# Side-chain replacements in a minibinder against an FtsJ-domain protein

The target was a bacterial ribosomal RNA methyltransferase FtsJ domain-containing protein, possibly represented here by a single domain. The site comprised its N-terminal segment, several largely hydrophobic strands, and neighbouring loops and helical residues.

Target sequence: MDRTNVRYVEQLPEELDLATIDTSFISLKLTLPAARRWLRPGGHIVSLVKPQFEAGREQVGKGGVVRDPAVHRAVLLELLAWGEAQGLGPQGLIRSPITGPAGNVEFLAHWRPGAETEIDGPRLVEICLES

Starting binder, a 79-residue minibinder: MEEERELRLGRFLRSLRAILRLADDDDDDEELEKVLEELMKKYEGMAIIILRRKDGRFYVVVIYEEDGKIYREVYRFER

Computed backbone of the complex, before any changes:
């Protein structure tokens, strides 16, 4: 078994099958297109959606916590619509069972770039917020 | 509805746990954790993208911001 660490490589030597994304202070609108470039056609992306990092600064409370369900809804609807328009092929959305440090509610989104959207985004968003 | 939600959650959680156990080899996990800890101490904004092949090979791409610029570091792990 070979183990290597390759640093400062802008391109990967092969196309991959699955990308998972965890972000802090960097928007998924930056990281999802990046991950797509490294996936083979038909690859999958699973991304953790953190409203505190996707919302506008004025909508984030003190301590970096987003508690308002209306903000959660807006972030999720906007992200899914944007992703569909980018061809990222939204496939699923769930509320994460794990909250962030200050109790931030977070979500997991599943994408298949190049595939057709397989979800009713507004319905799934409401399901995620009804819990 | 609640049962359907739990089933979808179960699928996503299994995917996330597979990602968190990126290499079942403890050495890979320990080295990755050390690298991530050092980067998180140094940078306020950071994203981790883990890219896998079906045969277990994977890459970790760390995207971070320093002085207003975005940088990328790539770590390659083989089974």
């Amino acid at each position: 078994m070979d183990r290597t660490n390759v640093r400062y490589v802008e391109q990967l030597p092969e196309e991959l099958d699955l990308a998972t994304i965890d972000t802090s202070f960097i928007s998924l609108k930056l990281t999802l297109p990046a991950a797509r470039r490294w996936l083979r056609p038909g690859g999958h992306i699973v991304s953790l959606v953190k409203p505190q990092f996707e919302a506008g600064r004025e909508q984030v409370g003190k301590g970096g916590v987003v508690r308002d369900p209306a903000v959660h809804r807006a972030v999720l609807l906007e992200l899914l619509a944007w992703g569909e328009a980018q061809g990222l092929g939204p496939q699923g959305l769930i509320r994460s069972p794990i909250t962030g440090p200050a109790g931030n509610v977070e979500f997991l989104a599943h994408w298949r770039p190049g595939a057709e959207t397989e979800i009713d985004g507004p319905r799934l968003v409401e399901i995620c917020l009804e819990s | 509805m609640e049962e359907e939600r739990e089933l979808r959650l179960g699928r996503f959680l299994r995917s996330l746990r597979a990602i968190l156990r990126l290499a079942d080899d403890d050495d890979d996990d320990e080295e990755l954790e050390k690298v991530l800890e050092e980067l998180m101490k140094k940078y306020e904004g950071m994203a981790i993208i883990i890219l896998r092949r079906k045969d277990g090979r994977f890459y970790v791409v760390v995207i971070y911001e320093e002085d207003g610029k975005i940088y990328r570091e790539v770590y390659r792990f083989e089974r």

All structures and binding effects described here, however plausible, were computed rather than measured. The starting binder could not be placed reliably on the target. Each mutant was made from, and compared with, the best design so far. Replacements always refer to the binder.

## Met19 and Val50

The mutant with methionine in place of Ile19 and valine in place of Ile50 showed improved predicted binding. A defined complex emerged, in which Met19, in the first helix, lay against target Thr20, and Val50, in the first strand, formed a backbone hydrogen bond with the same residue. Flexible methionine and smaller valine may have eased the fit, but their contributions were not separated. Both were carried forward.

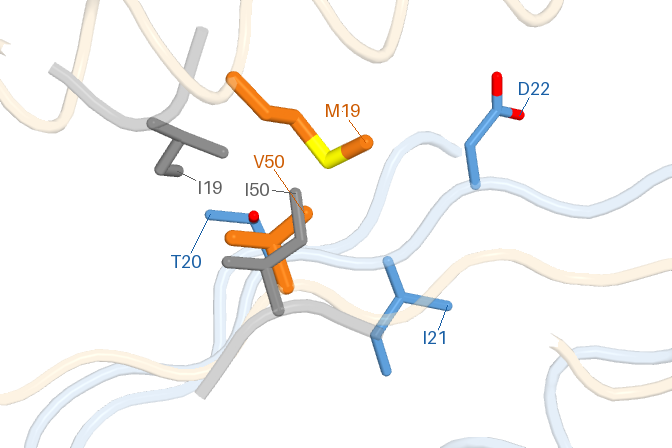
Methionine in place of Ile19 and valine in place of Ile50 near target Thr20, Ile21 and Asp22, with old side chains gray, new ones orange and target residues blue. Each close-up shows one of several predicted models, with close polar atoms joined by dashes; only those that persist from model to model count as bonds in the text.

## Phe53 and Lys77

Phenylalanine in place of Arg53, with lysine in place of Phe77, made a far poorer predicted binder. Loop residue Arg53 had formed a salt bridge with target Glu14 and touched Leu16, while Phe77, in the third strand, had rested on target Met1. The mutant had no reliable pose. Either swap between charged and hydrophobic character could have been responsible, and neither was kept.

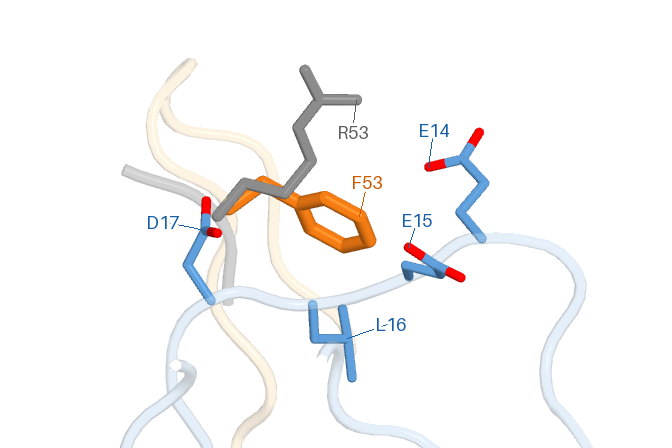
Phenylalanine in place of Arg53, with target Glu14, Leu16 and Asp17.

## Pro44 and Phe75

Modelled with proline in place of Glu44 and phenylalanine in place of Tyr75, the binder seemed about equal in affinity. Loop position 44 only grazed target Ser24 and Phe25 in either form. The third-strand ring at 75 moved from target Arg3 to Asn5, and binder Tyr64 lost a hydrogen bond to target Arg7. These contacts apparently mattered little on balance, and the replacements were not adopted.

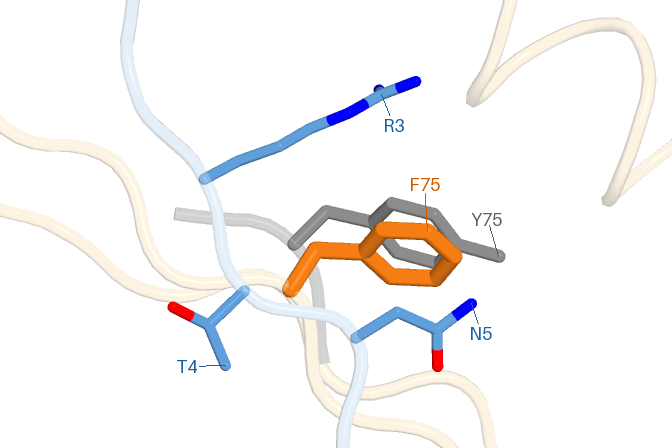
Phenylalanine in place of Tyr75, with target Arg3, Thr4 and Asn5.

## Phe72 and Ile75

The mutant with phenylalanine in place of Arg72 and isoleucine in place of Tyr75 was predicted to bind more weakly. In the third strand, Phe72 kept the arginine's contact with target Trp38 and added Val9 and Ala34, while Ile75 still met target Arg3. The pose shifted, rearranging contacts along the first helix. The added hydrophobic packing brought no net benefit, for reasons the contacts left unclear, and the pair was dropped.

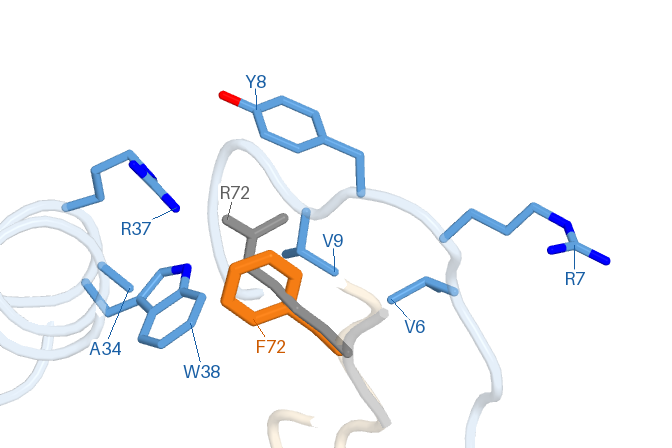
Phenylalanine in place of Arg72, with target Val9, Ala34 and Trp38.

## Val49

Valine in place of Ile49 gave a predicted loss in affinity. This first-strand isoleucine had packed against target Ile21 and Ala35, and the mutant could no longer be positioned with confidence. Valine is one carbon shorter and probably underfilled this hydrophobic patch. Ile49 was retained.

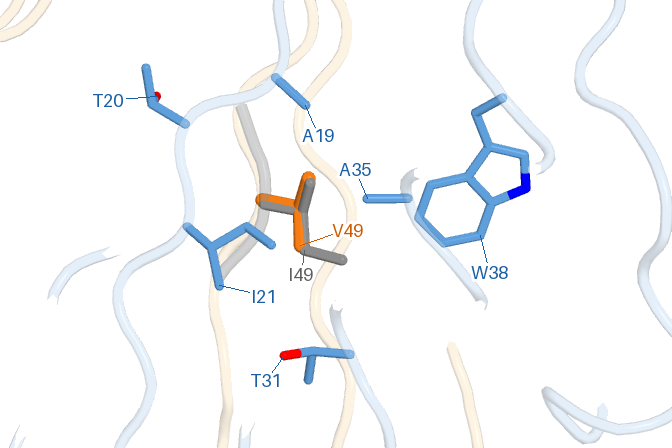
Valine in place of Ile49, with target Ile21, Ala35 and Trp38.

## Arg15

The mutant with arginine in place of Ser15 showed improved predicted binding. In the first helix, serine had hydrogen-bonded to target Asp22. Arginine formed a salt bridge with that carboxylate and reached target Leu48 and Ile98. The pose shifted, bringing binder Leu16 onto target Thr20 and costing binder Arg11 its salt bridge with target Glu106. Charge pairing and longer reach presumably outweighed that loss and the nearby positive charge of target Lys50. Arg15 was carried forward.

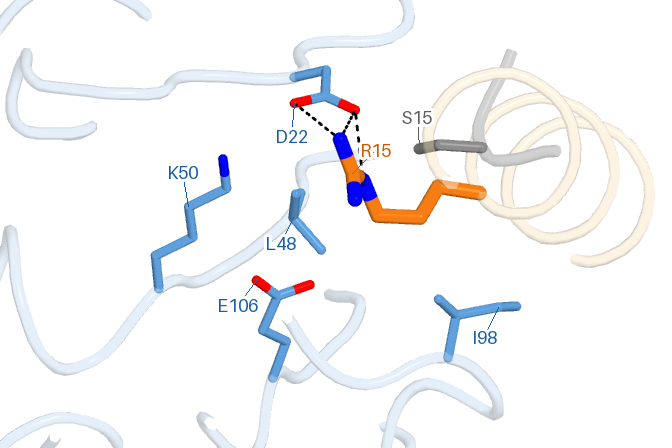
Arginine in place of Ser15, with the old binder laid onto the new pose near target Asp22, Leu48, Lys50 and Ile98.

## Ile22 and Phe51

Isoleucine in place of Leu22, with phenylalanine in place of Leu51, made a much poorer predicted binder. Leu22, in the first helix, had contacted target Val46, Ile94, Leu108 and His110. Leu51, in the first strand, had nestled against target Leu16, Ala19 and Trp38. No dependable pose remained. Altered branching at 22 or a bulky ring at 51 could have spoiled the packing, and the mutant was rejected.

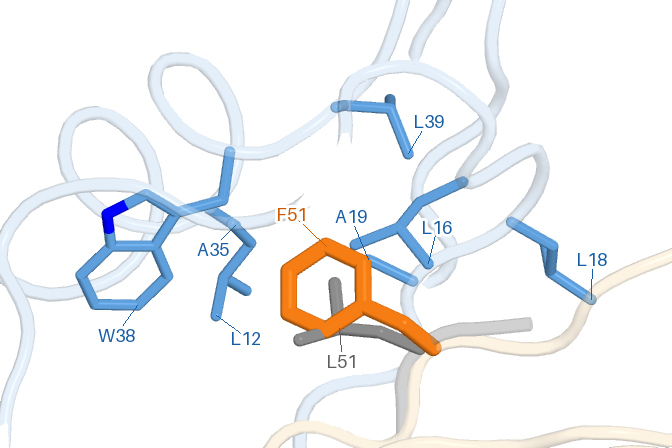
Phenylalanine in place of Leu51, with target Leu16, Ala19 and Trp38.

## His11 and Asp45

Modelled with histidine in place of Arg11 and aspartate in place of Gly45, the binder appeared weaker. Arg11, in the first helix, had spanned target Ile98 and Pro101, whereas the shorter histidine reached only Pro101. Loop residue Asp45 lost the glycine's marginal contact with target Ser24 and Phe25. Binder Ala18 and Leu22 also lost packing, suggesting a less well-seated helix. Neither replacement was kept.

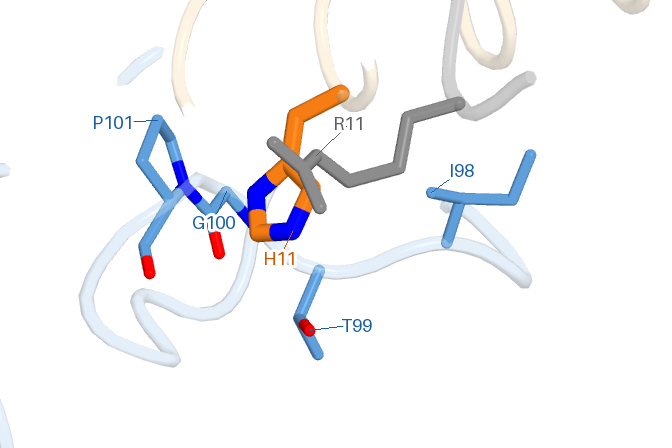
Histidine in place of Arg11, with target Ile98 and Pro101.

## Ser15 and Phe50

The mutant with serine in place of Arg15 and phenylalanine in place of Val50 was predicted to bind far more weakly. Serine gave up the salt bridge with target Asp22 and scarcely reached Leu48 and Ile98. Phe50 preserved the backbone bond to target Thr20. The result fitted the earlier benefit of arginine, although the larger ring may have added to the loss. Both replacements were discarded.

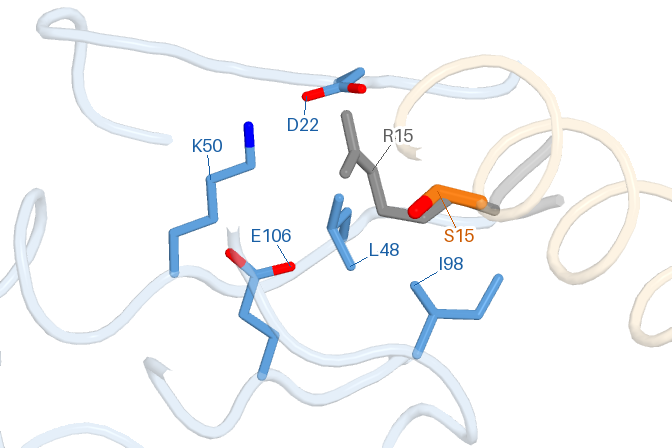
Serine in place of Arg15, with target Asp22, Leu48 and Ile98.

## Val49 and Pro74

Valine in place of Ile49, with proline in place of Val74, gave a large predicted loss in affinity. Ile49 had lain against target Ile21 and Trp38. Val74, in the third strand, had made a backbone bond with target Thr4 and touched Val9 and Leu12. Proline lacks an amide hydrogen and suits strand pairing poorly. However, Val49 alone had already left the pose uncertain, as it was here, so proline's share was unknown. The pair was dropped.

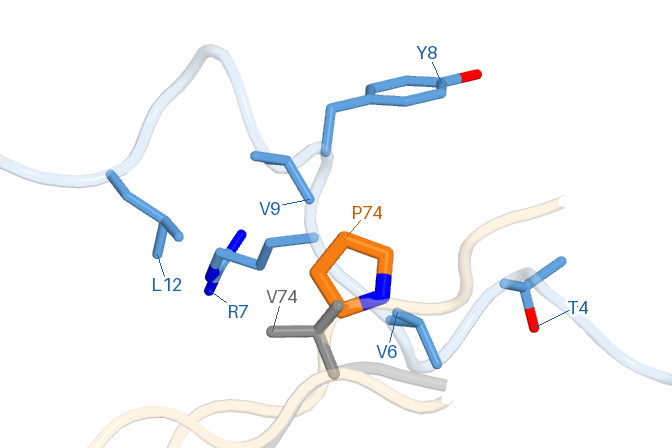
Proline in place of Val74, with target Thr4, Val9 and Leu12.

## Val48 and Asn52

The mutant with valine in place of Ile48 and asparagine in place of Arg52 showed greatly reduced predicted binding. Both first-strand positions kept their backbone bonds, 48 with target Asp22 and 52 with target Asp17 and Leu18. Despite some new contacts elsewhere, binder Arg11, Arg14 and Arg15 all lost touch with target Ile98. This may have caused the decline, although the local contacts did not explain it. Neither replacement was adopted.

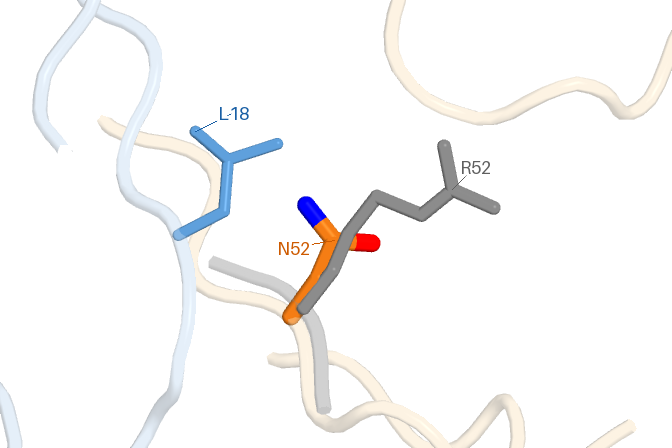
Asparagine in place of Arg52, with target Leu18.

## Glu61 and His73

Glutamate in place of Val61, with histidine in place of Glu73, made a far poorer predicted binder. Val61, in the second strand, had packed against target Trp38, and Glu73, in the third, had hydrogen-bonded to target Asn5. The mutant lacked a credible pose. Burying a carboxylate beside tryptophan was a plausible cause, but was not tested alone. The mutant was rejected.

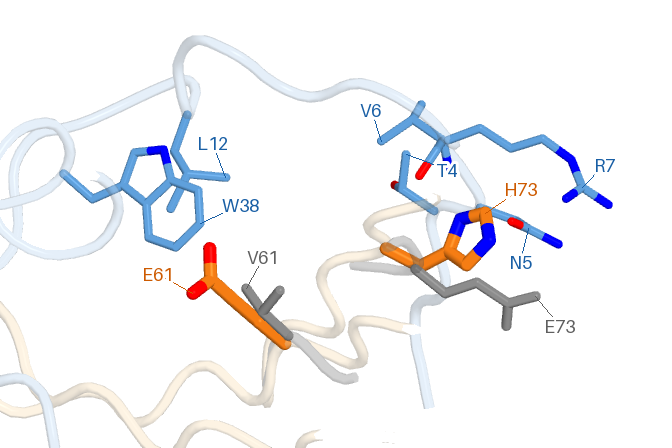
Histidine in place of Glu73 and glutamate in place of Val61, with the mutant laid onto the earlier pose near target Asn5 and Trp38.

## Ile22 and Val77

Modelled with isoleucine in place of Leu22 and valine in place of Phe77, the binder appeared stronger. Ile22 kept the leucine's contacts with target Val46, Ile94, Leu108 and His110. Val77 gave up the ring's contact with target Met1 and only brushed Asn5. Binder Arg15 gained a salt bridge with target Glu106, while binder Arg53 lost its bridge with target Glu14. The source of the gain was unclear, but tolerance of Ile22 here implicated Phe51 in the earlier loss. Both replacements were carried forward.

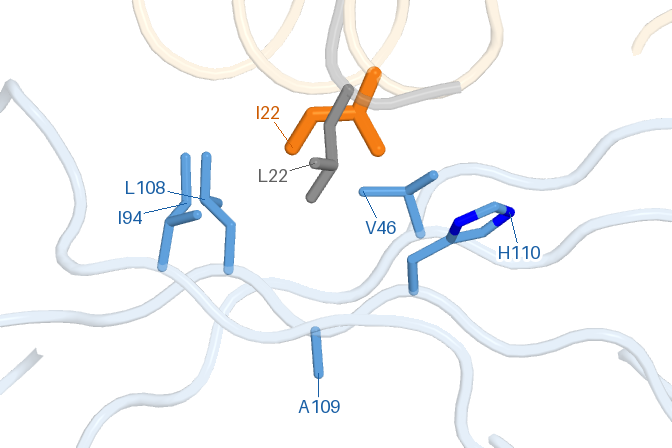
Isoleucine in place of Leu22, with target Val46, Ile94, Leu108 and His110.

## Ile35 and Met63

The mutant with isoleucine in place of Val35 and methionine in place of Ile63 was predicted to bind much more weakly. Position 35, in the second helix, lost its packing against target Asn5 and Val6. Position 63, in the second strand, moved from target Ile26 to Thr31 and Ala34. The pose shifted and binder Arg15 lost its salt bridge with target Asp22. The larger or longer side chain may have displaced the binder, and neither was kept.

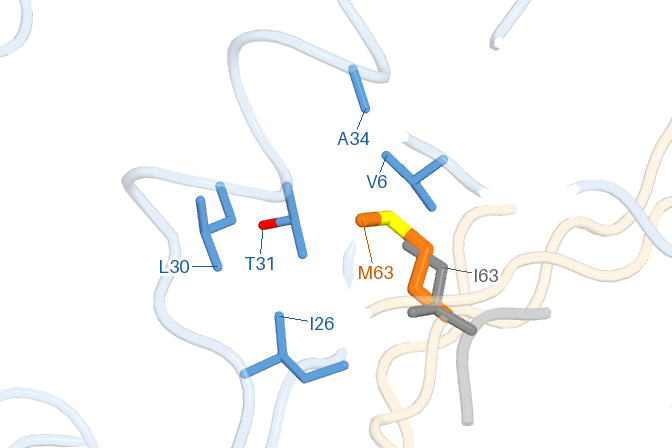
Methionine in place of Ile63, with target Ile26, Thr31 and Ala34.

## Gly24 and Ser47

Glycine in place of Asp24, with serine in place of Ala47, gave a predicted gain in affinity. Loop position 24 made no lasting target contact in either form. In the first strand, Ser47 kept the alanine's contact with target Thr23 and added a hydrogen bond to the backbone of target Ser24. Binder Glu78 and Arg79 gained backbone bonds to target Asn5, while the bridge from binder Arg15 to target Glu106 disappeared. The small hydroxyl plausibly helped, although glycine could have acted indirectly. Both were carried forward.

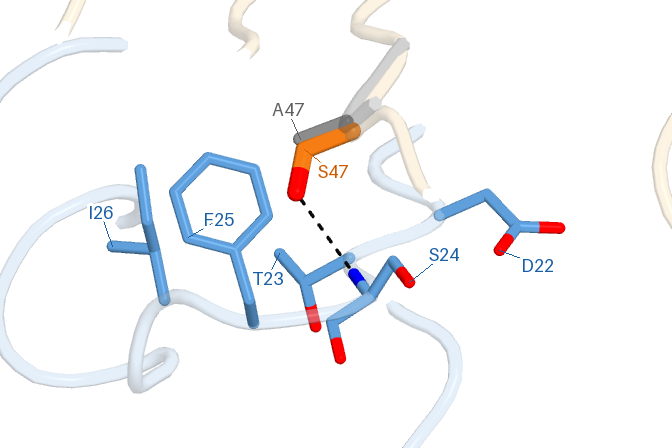
Serine in place of Ala47, with target Thr23, Ser24 and Phe25.

## Phe50 and Arg78

The mutant with phenylalanine in place of Val50 and arginine in place of Glu78 showed reduced predicted binding. Phe50 again preserved the backbone bond to target Thr20. Near the C-terminus, Glu78 had bonded to target Asn5, packed along Asn5 to Arg7, and formed a salt bridge with Arg7. Arginine exchanged all this for a salt bridge with target Asp2. Charge reversal beside target Arg7 was a likely cost, though Phe50 may have contributed. The pair was dropped.

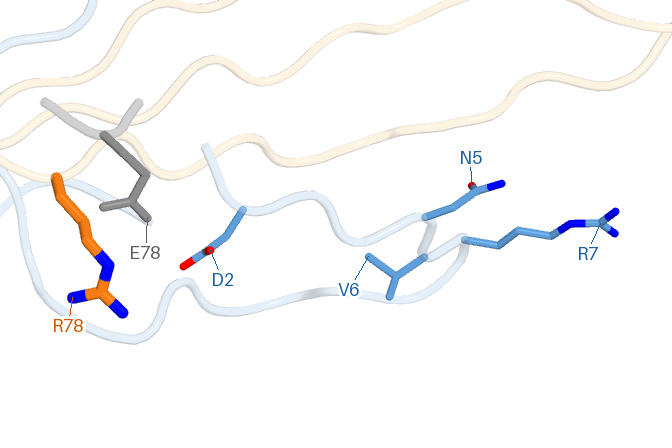
Arginine in place of Glu78, with target Asp2, Asn5, Val6 and Arg7.

## The final design and the target's preferences

The best design overall carried Arg15, Met19, Ile22, Gly24, Ser47, Val50 and Val77. It was predicted to bind far better than the starting binder, through a confidently modelled interface.

Final sequence: MEEERELRLGRFLRRLRAMLRIAGDDDDDEELEKVLEELMKKYEGMSIIVLRRKDGRFYVVVIYEEDGKIYREVYRVER

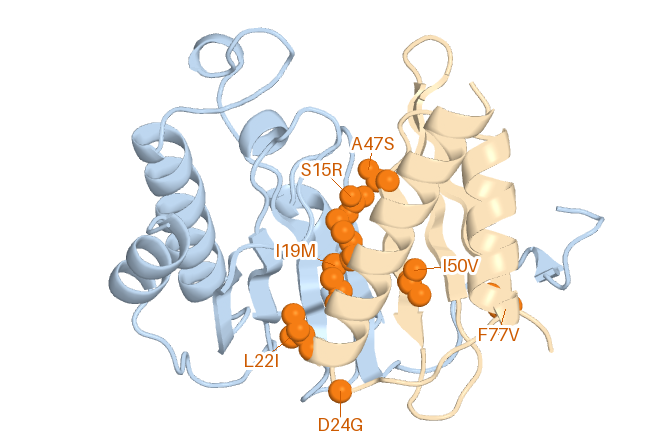
The final complex, with the target pale blue, the binder pale orange and side chains that differ from the start as orange spheres.

The predictions favored backbone pairing along two target segments. Binder positions 48, 50 and 52 bonded to target residues between Asp17 and Asp22, while positions 74, 76 and 78 bonded to target Val9, Arg7 and Asn5. Aliphatic side chains suited the adjoining surface, with binder Ile49, Leu51 and Val61 gathered around target Trp38, and binder Met19 and Ile22 covering target Val46 and Leu108.

Among polar residues, the clearest support was for a long, positive side chain at binder position 15, facing target Asp22. The models were also consistent with a small hydroxyl at 47 near target Ser24, an acid at 78 beside target Arg7, and arginine at 11 over target Ile98.

The predictions disfavored shortening Ile49. More tentatively, because these replacements came in pairs, they argued against aromatic bulk at 50 or 51, charge at 61, proline at 74, a positive residue at 78, and changes that pulled the first helix away from target Asp22 and Ile98.